# Editing an antibody against a YdaS family protein

The target is a YdaS family helix-turn-helix protein from Laribacter hongkongensis, and the sequence shown may be one domain of it. The site is mostly helical, with a few loop residues, and mixes hydrophobic, polar and charged side chains.

Target sequence: MTLAEYFKKHRGRRVPMAKAMGIDPVYLSQMSCGSKPVPVHRALQIADLTQGEVSVSELRSDLSWLEVKVDFAQAAGHTPRRSLPVAD

The binder is an antibody Fv, made of the variable domains of a heavy chain (HC) and a light chain (LC).

Starting sequences: VH: QVQLVQSGGEVKKPGASVKVSCKASGYTFTKYYMSWVRQAPGQGLEWMGWIIPSNGNTNYEQKFQGRVTMTTDTSTGTAYMELRSLTSDDTAVYYCARGPNANVPPGYVQRFDVWGQGTTVTVSS VL: DIQLTQSPDSLAVSLGERATINCKSSQSLLLSSDGSGFLAWYQQKPGQPPKLLIYWASTRQSGVPDRFSGSGSGTDFTLTISSLQAEDVAVYYCQQYFGGPVTFGGGTKVDIK

Predicted complex (target, then binder):
């Protein structure tokens, strides 16, 4: 489901999630409504905190698993590594 | 409610193999990664690898590559870890541990919220 | 591989006092300057499996008492038990899931003084 649908289904989880993520609830709302992009590390965190109800592919539909690996490496300030774990 | 139950302890000789089972209950087995973690007596925790039960894909820690095989039986909700060519250094408690939801990209967010009770494997001559 | 160094190796704390456990990473566990740390904390009592306490550096797992808190960022992380209780006697491990193989800290034994 989308992040917006998740918050409609689970009333009152937005503020606790923002606290768990260490971000402003306004920023989380902006990512939810699409007014701000979702960085790959935030997509990973949201997918984990929602126990997979919101997937990384829903937050970053522009990315395949290979592109997630590249974005992760670039956000970490590294060239993409061959040794990063990949299931497929 | 959510539970991982492992097979009983085993005593093995050097050069033998061991296969440990881990029966999952109380959740959808195919929706979560499963990892194996071991702990030698008086030592810390050592990650061995993960498996995705829905497709059988694995990622083994380099130290165990070639000696370990992780499998699942999705009809029974059971994970297996086989370790071959045992030495005394393989004496440890072996845990299965549930990882993140499989909707998370492979190899990311590998933290473990449910653990089996552990299986003691003793390798002695 | 990312190495985690815990300190102290052991500590003794009086009942009701604060226990502080440190975990230092060989490299940053932050993906960005505004990110959460890719770090978890586990409690292990003798003869028991580890139990997840904290993930994403500061997020408490469901059912974990609020006397347990995680903090820190980058390379330096802290688990705090604000008021130690008898059932908190255990070994505590940090664990990273930022990159490479999963690795754990060496553990910190917490005892009652």
């Amino acid at each position: 489901m989308t992040l917006a649908e998740y918050f409609k289904k689970h009333r009152g989880r937005r503020v606790p999630m923002a606290k768990a993520m260490g971000i402003d609830p306004v920023y989380l709302s902006q990512m939810s409504c699409g007014s701000k992009p979702v960085p790959v590390h935030r997509a990973l965190q949201i997918a984990d905190l929602t126990q997979g109800e919101v997937s990384v592919s829903e937050l970053r539909s522009d990315l395949s698993w290979l592109e997630v690996k590249v974005d992760f490496a670039q956000a970490a300030g590294h060239t993409p590594r061959r040794s990063l774990p990949v299931a497929d | 409610q959510v539970q991982l139950v492992q097979s009983g302890g085993e005593v093995k000789k050097p050069g033998a193999s061991v296969k440990v089972s881990c029966k999952a209950s109380g959740y959808t087995f195919t929706k979560y990664y499963m990892s194996w973690v071991r702990q030698a007596p008086g030592q810390g925790l050592e990650w061995m690898g993960w498996i995705i039960p829905s497709n059988g894909n694995t990622n083994y820690e380099q130290k165990f590559q070639g000696r370990v095989t992780m499998t699942t039986d999705t009809s029974t909700g059971t994970a297996y870890m086989e370790l071959r060519s045992l030495t005394s250094d393989d004496t440890a408690v072996y845990y299965c541990a549930r990882g993140p939801n499989a909707n998370v990209p492979p190899g990311y967010v590998q933290r473990f919220d449910v653990w089996g009770q552990g299986t003691t494997v003793t390798v002695s001559s | 591989d990312i190495q985690l160094t815990q300190s102290p190796d052991s500590l003794a704390v009086s009942l009701g006092e604060r226990a502080t456990i440190n975990c230092k990473s060989s490299q940053s566990l932050l993906l960005s300057s505004d990110g959460s740390g890719f770090l978890a904390w586990y409690q292990q009592k003798p003869g028991q499996p580890p139990k997840l306490l904290i993930y994403w550096a500061s997020t408490r797992q469901s059912g974990v008492p609020d006397r347990f808190s995680g903090s820190g960022s980058g390379t330096d992380f802290t688990l705090t038990i604000s008021s130690l209780q008898a059932e908190d006697v255990a070994v505590y491990y940090c664990q990273q899931y930022f990159g490479g193989p999963v690795t754990f800290g060496g553990g910190t034994k917490v005892d009652i003084k």

All structures and binding effects here are computed, not measured. Numbering is sequential along each chain rather than by an antibody scheme. Binder residues carry HC or LC, and unprefixed residues belong to the target. Each design edits the reference, meaning the best design so far, and is compared with it.

## Design 1: LC L31G

Is binding better after LC L31G, or not?

Prediction: Not better; about the same.

In CDR-L1, LC Leu31 rests against Val40 and His41. Glycine only grazes His41, and the binder shifts position. The leucine's packing seems dispensable, or the shift makes up for its loss. The starting design remains the reference.

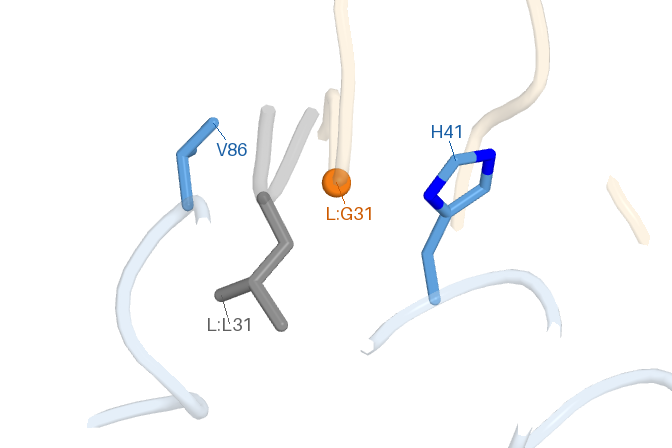
LC L31G near His41 and Val86, with the old binder laid onto the new pose; in the close-ups, old side chains are gray, new ones orange and target residues blue. These views use one predicted model apiece and draw its polar contacts as dashes; the description keeps to bonds found in a majority of the models.

## Design 2: HC W50Y and P105Y

What do HC W50Y and P105Y do to binding?

Prediction: They impair it severely.

HC Trp50 in CDR-H2 has no steady target contact, while HC Pro105 in CDR-H3 nestles against Leu44, Val56 and Trp65. The variant has no reliable bound arrangement. Tyrosine may be too bulky for the proline's hydrophobic niche, though losing the tryptophan could also disturb the antibody itself. Neither edit is kept.

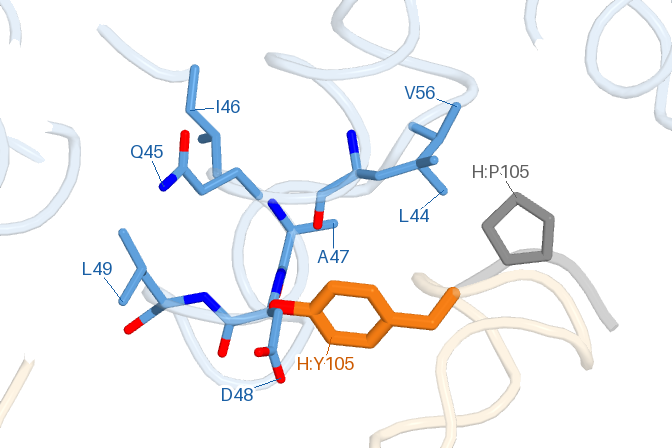
HC P105Y near Leu44, Asp48 and Val56, with the variant laid onto the reference pose.

## Design 3: LC L31K, D34E and S36K

Tighter or looser binding after LC L31K, D34E and S36K?

Prediction: Much looser.

All three lie in CDR-L1. In the reference, LC Leu31 covers Val40 and His41, LC Asp34 forms a salt bridge and a backbone hydrogen bond with Arg42, and LC Ser36 hydrogen-bonds to Gln45 and the Met21 backbone. No convincing complex emerges after the edits. Two lysines near Arg42 may be repelled, and the longer glutamate may misplace the salt bridge. The reference stands.

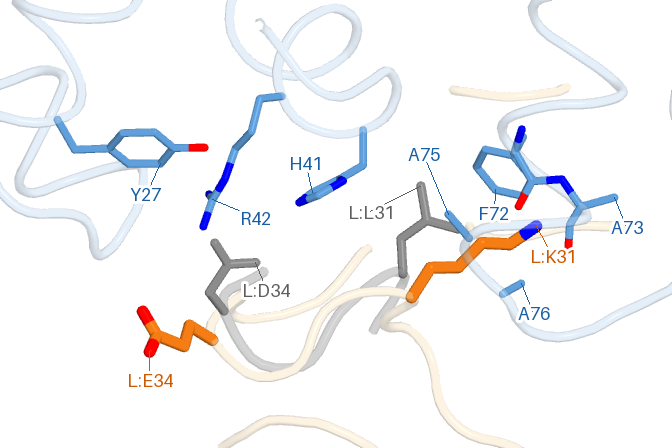
LC L31K and D34E near His41, Arg42 and Phe72, with the variant laid onto the reference pose.

## Design 4: HC N103P with LC T59N and G100N

Does the variant with HC N103P, LC T59N and LC G100N bind more tightly than the reference?

Prediction: No, far less tightly.

HC Asn103 in CDR-H3 hydrogen-bonds to the Gly52 backbone. LC Thr59 in CDR-L2 lies against Ala20 and bonds to its backbone, while LC Gly100 in CDR-L3 makes no steady contact. The variant's placement is uncertain. Proline cannot donate a hydrogen bond and restricts the loop, which may contribute, but any of the edits could be responsible. All are dropped.

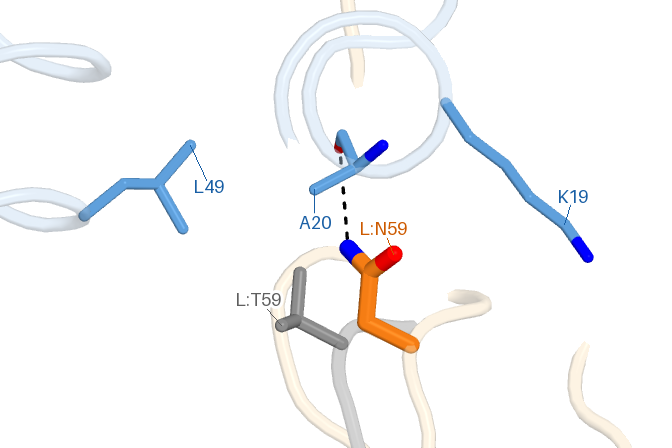
LC T59N near Lys19, Ala20 and Leu49.

## Design 5: HC G107A

Is binding better after HC G107A, or not?

Prediction: Not. It's worse.

HC Gly107 in CDR-H3 has no steady target contact. Alanine reaches Pro80, and as the binder shifts, HC Val104 gains Asp48 and HC Pro105 gains Leu66. However, HC Pro105 loses Trp65, HC Tyr108 loses Phe72 and HC Val109 loses Leu44. Glycine probably permits a loop shape that seats its neighbours on these hydrophobic residues, so a position can matter without touching the target. The glycine stays.

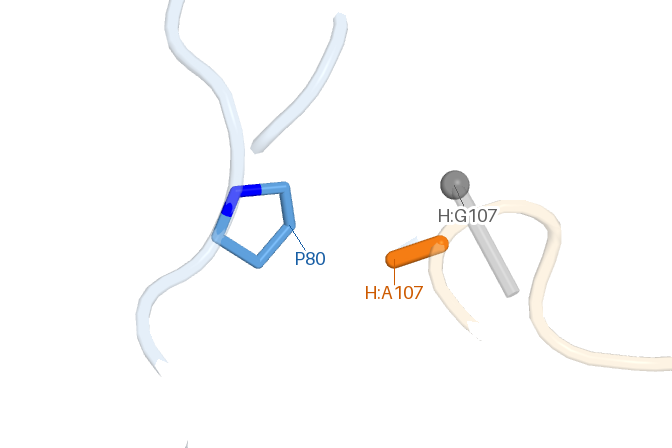
HC G107A beside Pro80, with the old binder laid onto the new pose.

## Design 6: LC S32Y, F38W and F98R

What do LC S32Y, F38W and F98R do to binding?

Prediction: They weaken it greatly.

In CDR-L1, LC Ser32 hydrogen-bonds to His41, and LC Phe38 sits against His41 and Phe72. LC Phe98 in CDR-L3 also meets Phe72. The variant finds no dependable fit. Larger rings may crowd His41, and arginine brings charge to an aromatic contact, although these effects cannot be separated. The reference is unchanged.

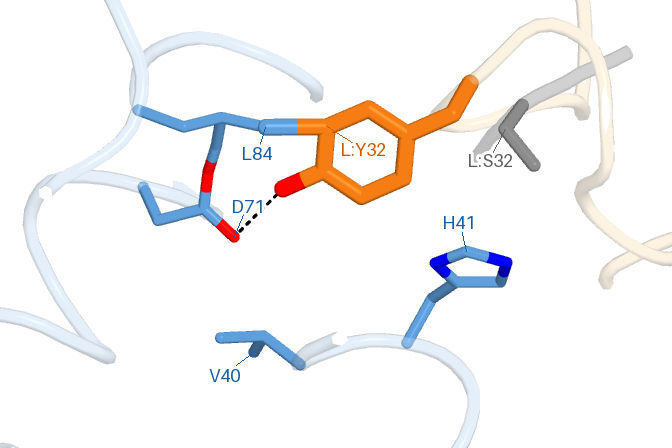
LC S32Y near Val40, His41 and Asp71.

## Design 7: HC N57M and P100R with LC F98A

Tighter or looser binding after HC N57M, HC P100R and LC F98A?

Prediction: Looser, by a wide margin.

HC Asn57 in CDR-H2 only brushes Asp88, and HC Pro100 in CDR-H3 only brushes Asp48. LC Phe98 packs against Phe72, a contact alanine is probably too small to supply. The variant cannot be placed with confidence. Losing the ring is one plausible cause, and freeing CDR-H3 from its proline is another. None of the edits is retained.

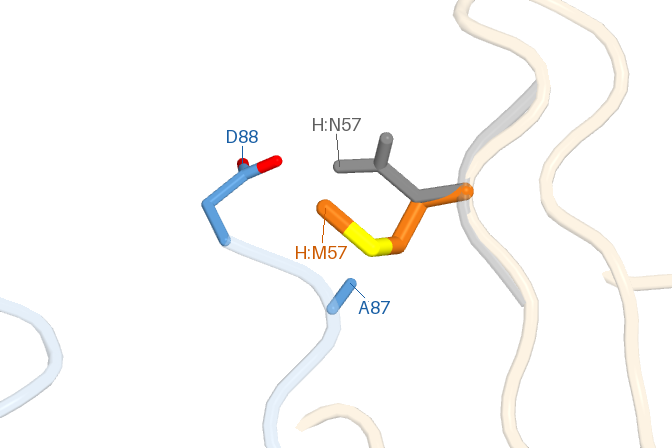
HC N57M near Ala87 and Asp88, with the variant laid onto the reference pose.

## Design 8: HC N57E with LC S36P

Does the variant with HC N57E and LC S36P bind more tightly than the reference?

Prediction: Yes, more tightly.

HC Glu57 has no steady contact, where the asparagine skimmed Asp88. LC Pro36 trades the serine's hydrogen bonds to Met21 and Gln45 for packing against His41 and Gln45. The binder shifts, and LC Phe98 gains Ala75 and Ala76. Proline may hold CDR-L1 in a shape that suits this helix, though neither edit is tested alone. Both carry forward into the new reference.

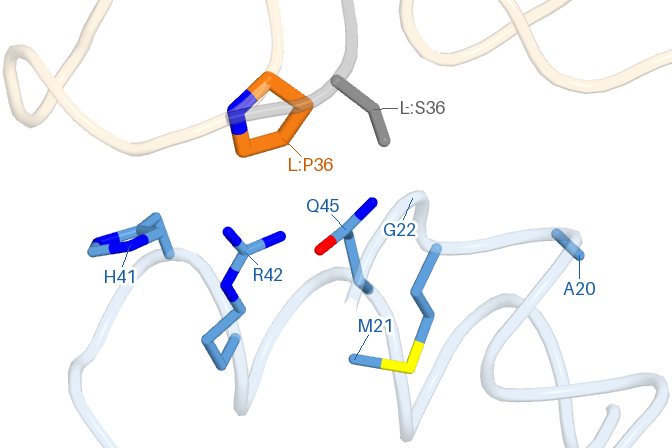
LC S36P near Met21, His41, Arg42 and Gln45.

## Design 9: HC N103G and P105I

Is binding better after HC N103G and P105I, or not?

Prediction: No, it's worse.

HC Asn103 bonds to the Gly52 backbone and touches Gly52 and Ser55, whereas glycine merely grazes Trp65. HC Pro105 meets Leu44 and Trp65, but isoleucine lies against Ala47 and Asp48 instead. In the shifted complex, HC Val104 gains Gly52 and HC Pro106 gains Leu44, while HC Asn101 loses packing with Gln51 and Gly52, and HC Tyr108 loses Lys69. Together the edits seem to unseat CDR-H3, and both are discarded.

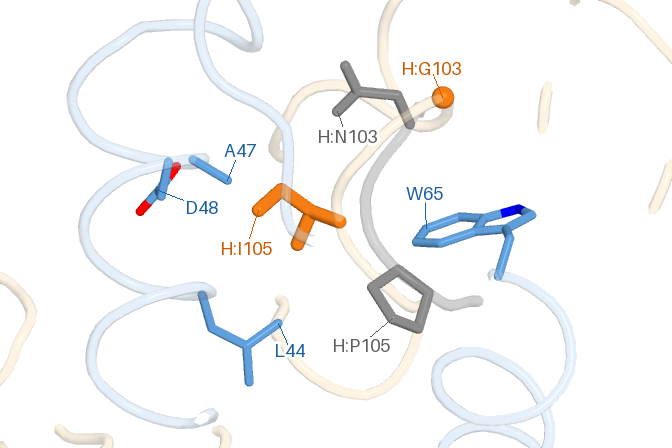
HC P105I and N103G near Leu44, Ala47, Asp48 and Trp65, with the old binder laid onto the new pose.

## Design 10: LC W56R and F98E

What do LC W56R and F98E do to binding?

Prediction: They impair it sharply.

LC Trp56 in CDR-L2 spans Leu44, Gln45 and Asp48, and hydrogen-bonds to Asp48. LC Phe98 covers Phe72, Ala75 and Ala76. With both replaced, no credible complex appears. Arginine could in principle pair with Asp48, but charged side chains are probably poor substitutes for these broad nonpolar rings. The reference keeps both aromatics.

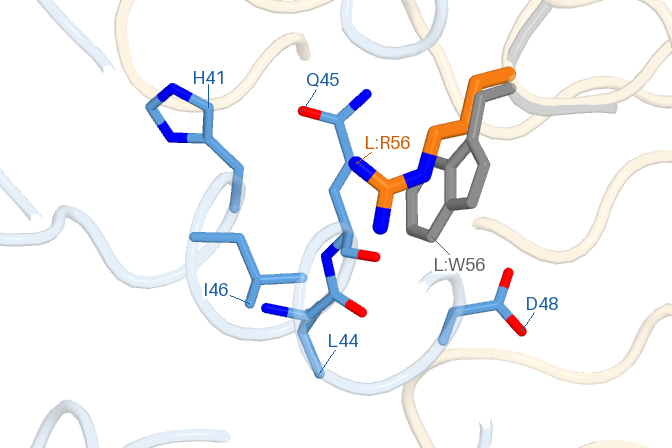
LC W56R near Leu44, Gln45 and Asp48, with the variant laid onto the reference pose.

## Design 11: LC Q27Y

Tighter or looser binding after LC Q27Y?

Prediction: Tighter.

LC Gln27 in CDR-L1 hardly reaches Ala76. Tyrosine lies against Ala76 and Gly77 and hydrogen-bonds to the backbone of Ala75, Ala76 and Gly77. Further along, LC Asp34 regains its salt bridge with Arg42, and both it and the LC Gly35 backbone bond to His41, though LC Phe98 loses Ala75. A side chain able to donate a hydrogen bond plausibly suits the exposed carbonyls at this helix end. The design becomes the reference.

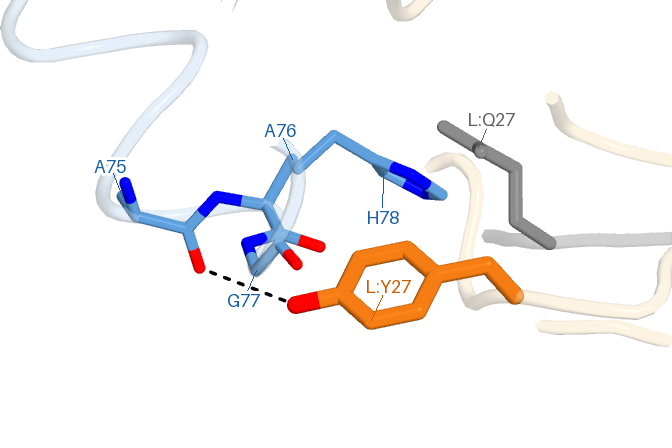
LC Q27Y beside Ala75, Ala76, Gly77 and His78.

## Design 12: LC S32A

Does the LC S32A variant bind more tightly than the reference?

Prediction: No, about as tightly.

LC Ser32 now simply packs against His41, and alanine does the same. The hydroxyl appears to add little, so a small side chain may be all this spot needs. The reference retains serine.

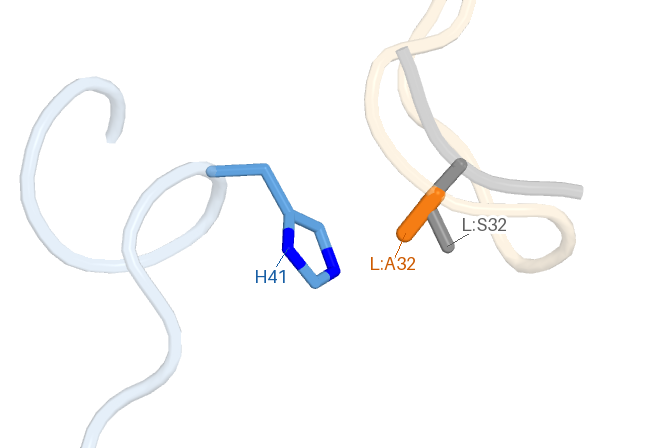
LC S32A beside His41.

## Design 13: HC V109N and D113N with LC P36T

Is binding better after HC V109N, HC D113N and LC P36T, or not?

Prediction: Not. It's far worse.

In CDR-H3, HC Val109 rests on Leu44 and Asp48, while HC Asp113 has no steady target contact. LC Pro36 sits against His41 and Gln45. The variant has no trustworthy bound position. Polar replacements may spoil both packing sites, and the aspartate may help shape its loop, but the cause is unresolved. All three edits are dropped.

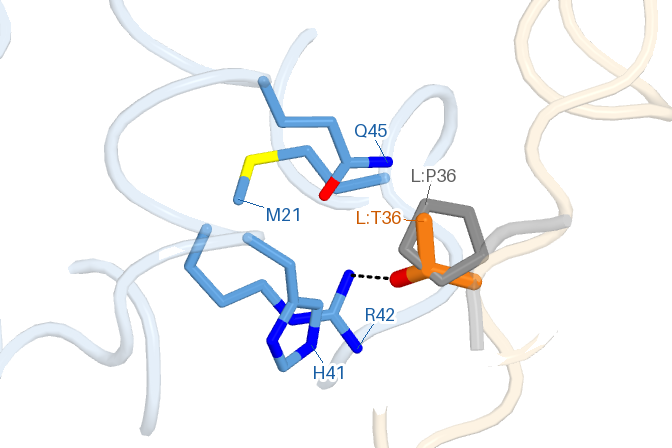
LC P36T near Met21, His41, Arg42 and Gln45.

## Design 14: HC Q110N with LC Y27Q and P101I

What do HC Q110N, LC Y27Q and LC P101I do to binding?

Prediction: They enhance it.

HC position 110 in CDR-H3 has no steady contact before or after. The restored LC Gln27 gives up the tyrosine's other contacts but still packs against Ala76 and bonds to the Ala75 backbone. In CDR-L3, LC Ile101 meets His78, where proline met Arg81. Meanwhile, HC Tyr108 gains a hydrogen bond to the Trp65 backbone, HC Val104 gains Asp48 and LC Phe98 recovers Ala75.

The loops may settle more favorably, but no single edit can take the credit, and glutamine is not shown to beat tyrosine. All three carry forward into the new reference.

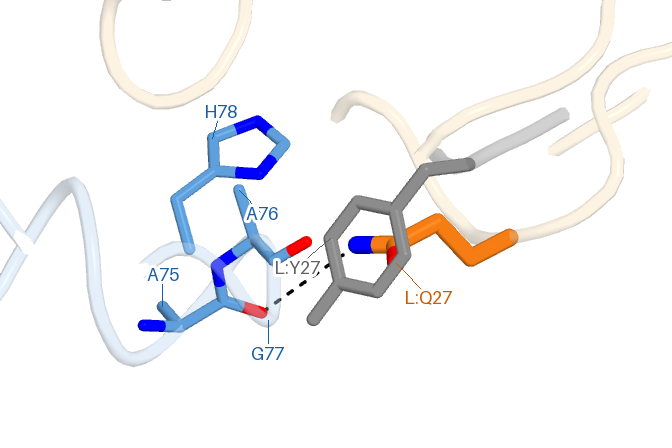
LC Y27Q beside Ala75, Ala76, Gly77 and His78.

## Design 15: HC N101I with LC W56Q and G99R

Tighter or looser binding after HC N101I, LC W56Q and LC G99R?

Prediction: Far looser.

HC Asn101 in CDR-H3 touches Gln51 and Gly52 and bonds to the Gln51 backbone. LC Trp56 covers Leu44, Gln45 and Asp48, and LC Gly99 in CDR-L3 skims Phe72, Ala73, Ala76 and His78. No reliable complex emerges after the edits. Isoleucine's side chain cannot hydrogen-bond, glutamine offers less surface than tryptophan, and arginine may not fit where glycine does. Any of these could contribute, and the reference stands.

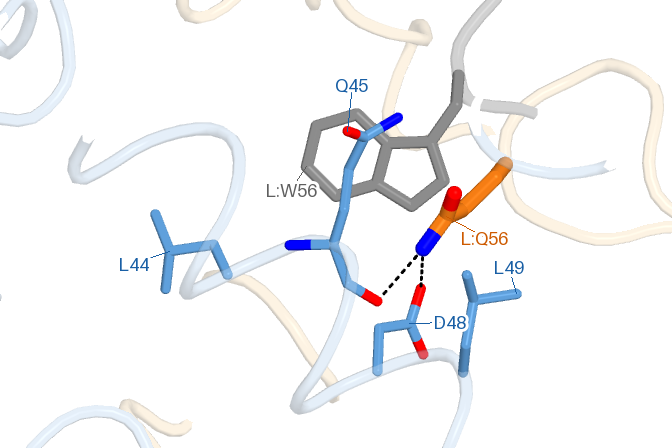
LC W56Q near Leu44, Gln45, Asp48 and Leu49.

## The best design and what the target wants

Design 14 is the best overall, with a confidently modelled interface and far better predicted binding than the start. It carries HC N57E and Q110N with LC S36P and P101I.

Final sequences: VH: QVQLVQSGGEVKKPGASVKVSCKASGYTFTKYYMSWVRQAPGQGLEWMGWIIPSNGETNYEQKFQGRVTMTTDTSTGTAYMELRSLTSDDTAVYYCARGPNANVPPGYVNRFDVWGQGTTVTVSS VL: DIQLTQSPDSLAVSLGERATINCKSSQSLLLSSDGPGFLAWYQQKPGQPPKLLIYWASTRQSGVPDRFSGSGSGTDFTLTISSLQAEDVAVYYCQQYFGGIVTFGGGTKVDIK

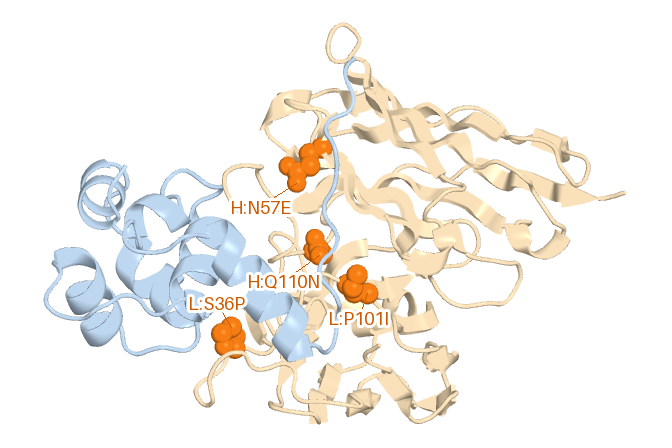
The whole final complex, with the target pale blue, the binder pale orange and side chains that differ from the start as orange spheres.

The predictions favor aromatic cover for the hydrophobic surface around Leu44 and Phe72, supplied by HC Tyr108 and LC Phe38, Trp56 and Phe98. Compact nonpolar residues fill in around them: HC Val104, Pro105 and Val109 in CDR-H3, LC Pro36 against Gln45 and LC Ile101 against His78.

Polar partners complete the modelled interface. HC Arg111 pairs with Asp48, and LC Asp34 with Arg42. HC Asn101, HC Asn103 and LC Thr59 bond to the target's backbone, as either glutamine or tyrosine can at LC position 27. LC position 31 tolerates glycine, and LC position 32 tolerates alanine.

The predictions argue against enlarging HC Gly107. They also disfavor replacing HC Asn103, HC Pro105, LC Trp56 or LC Phe98, and adding lysines near Arg42, though these warnings rest on combined edits and are less certain.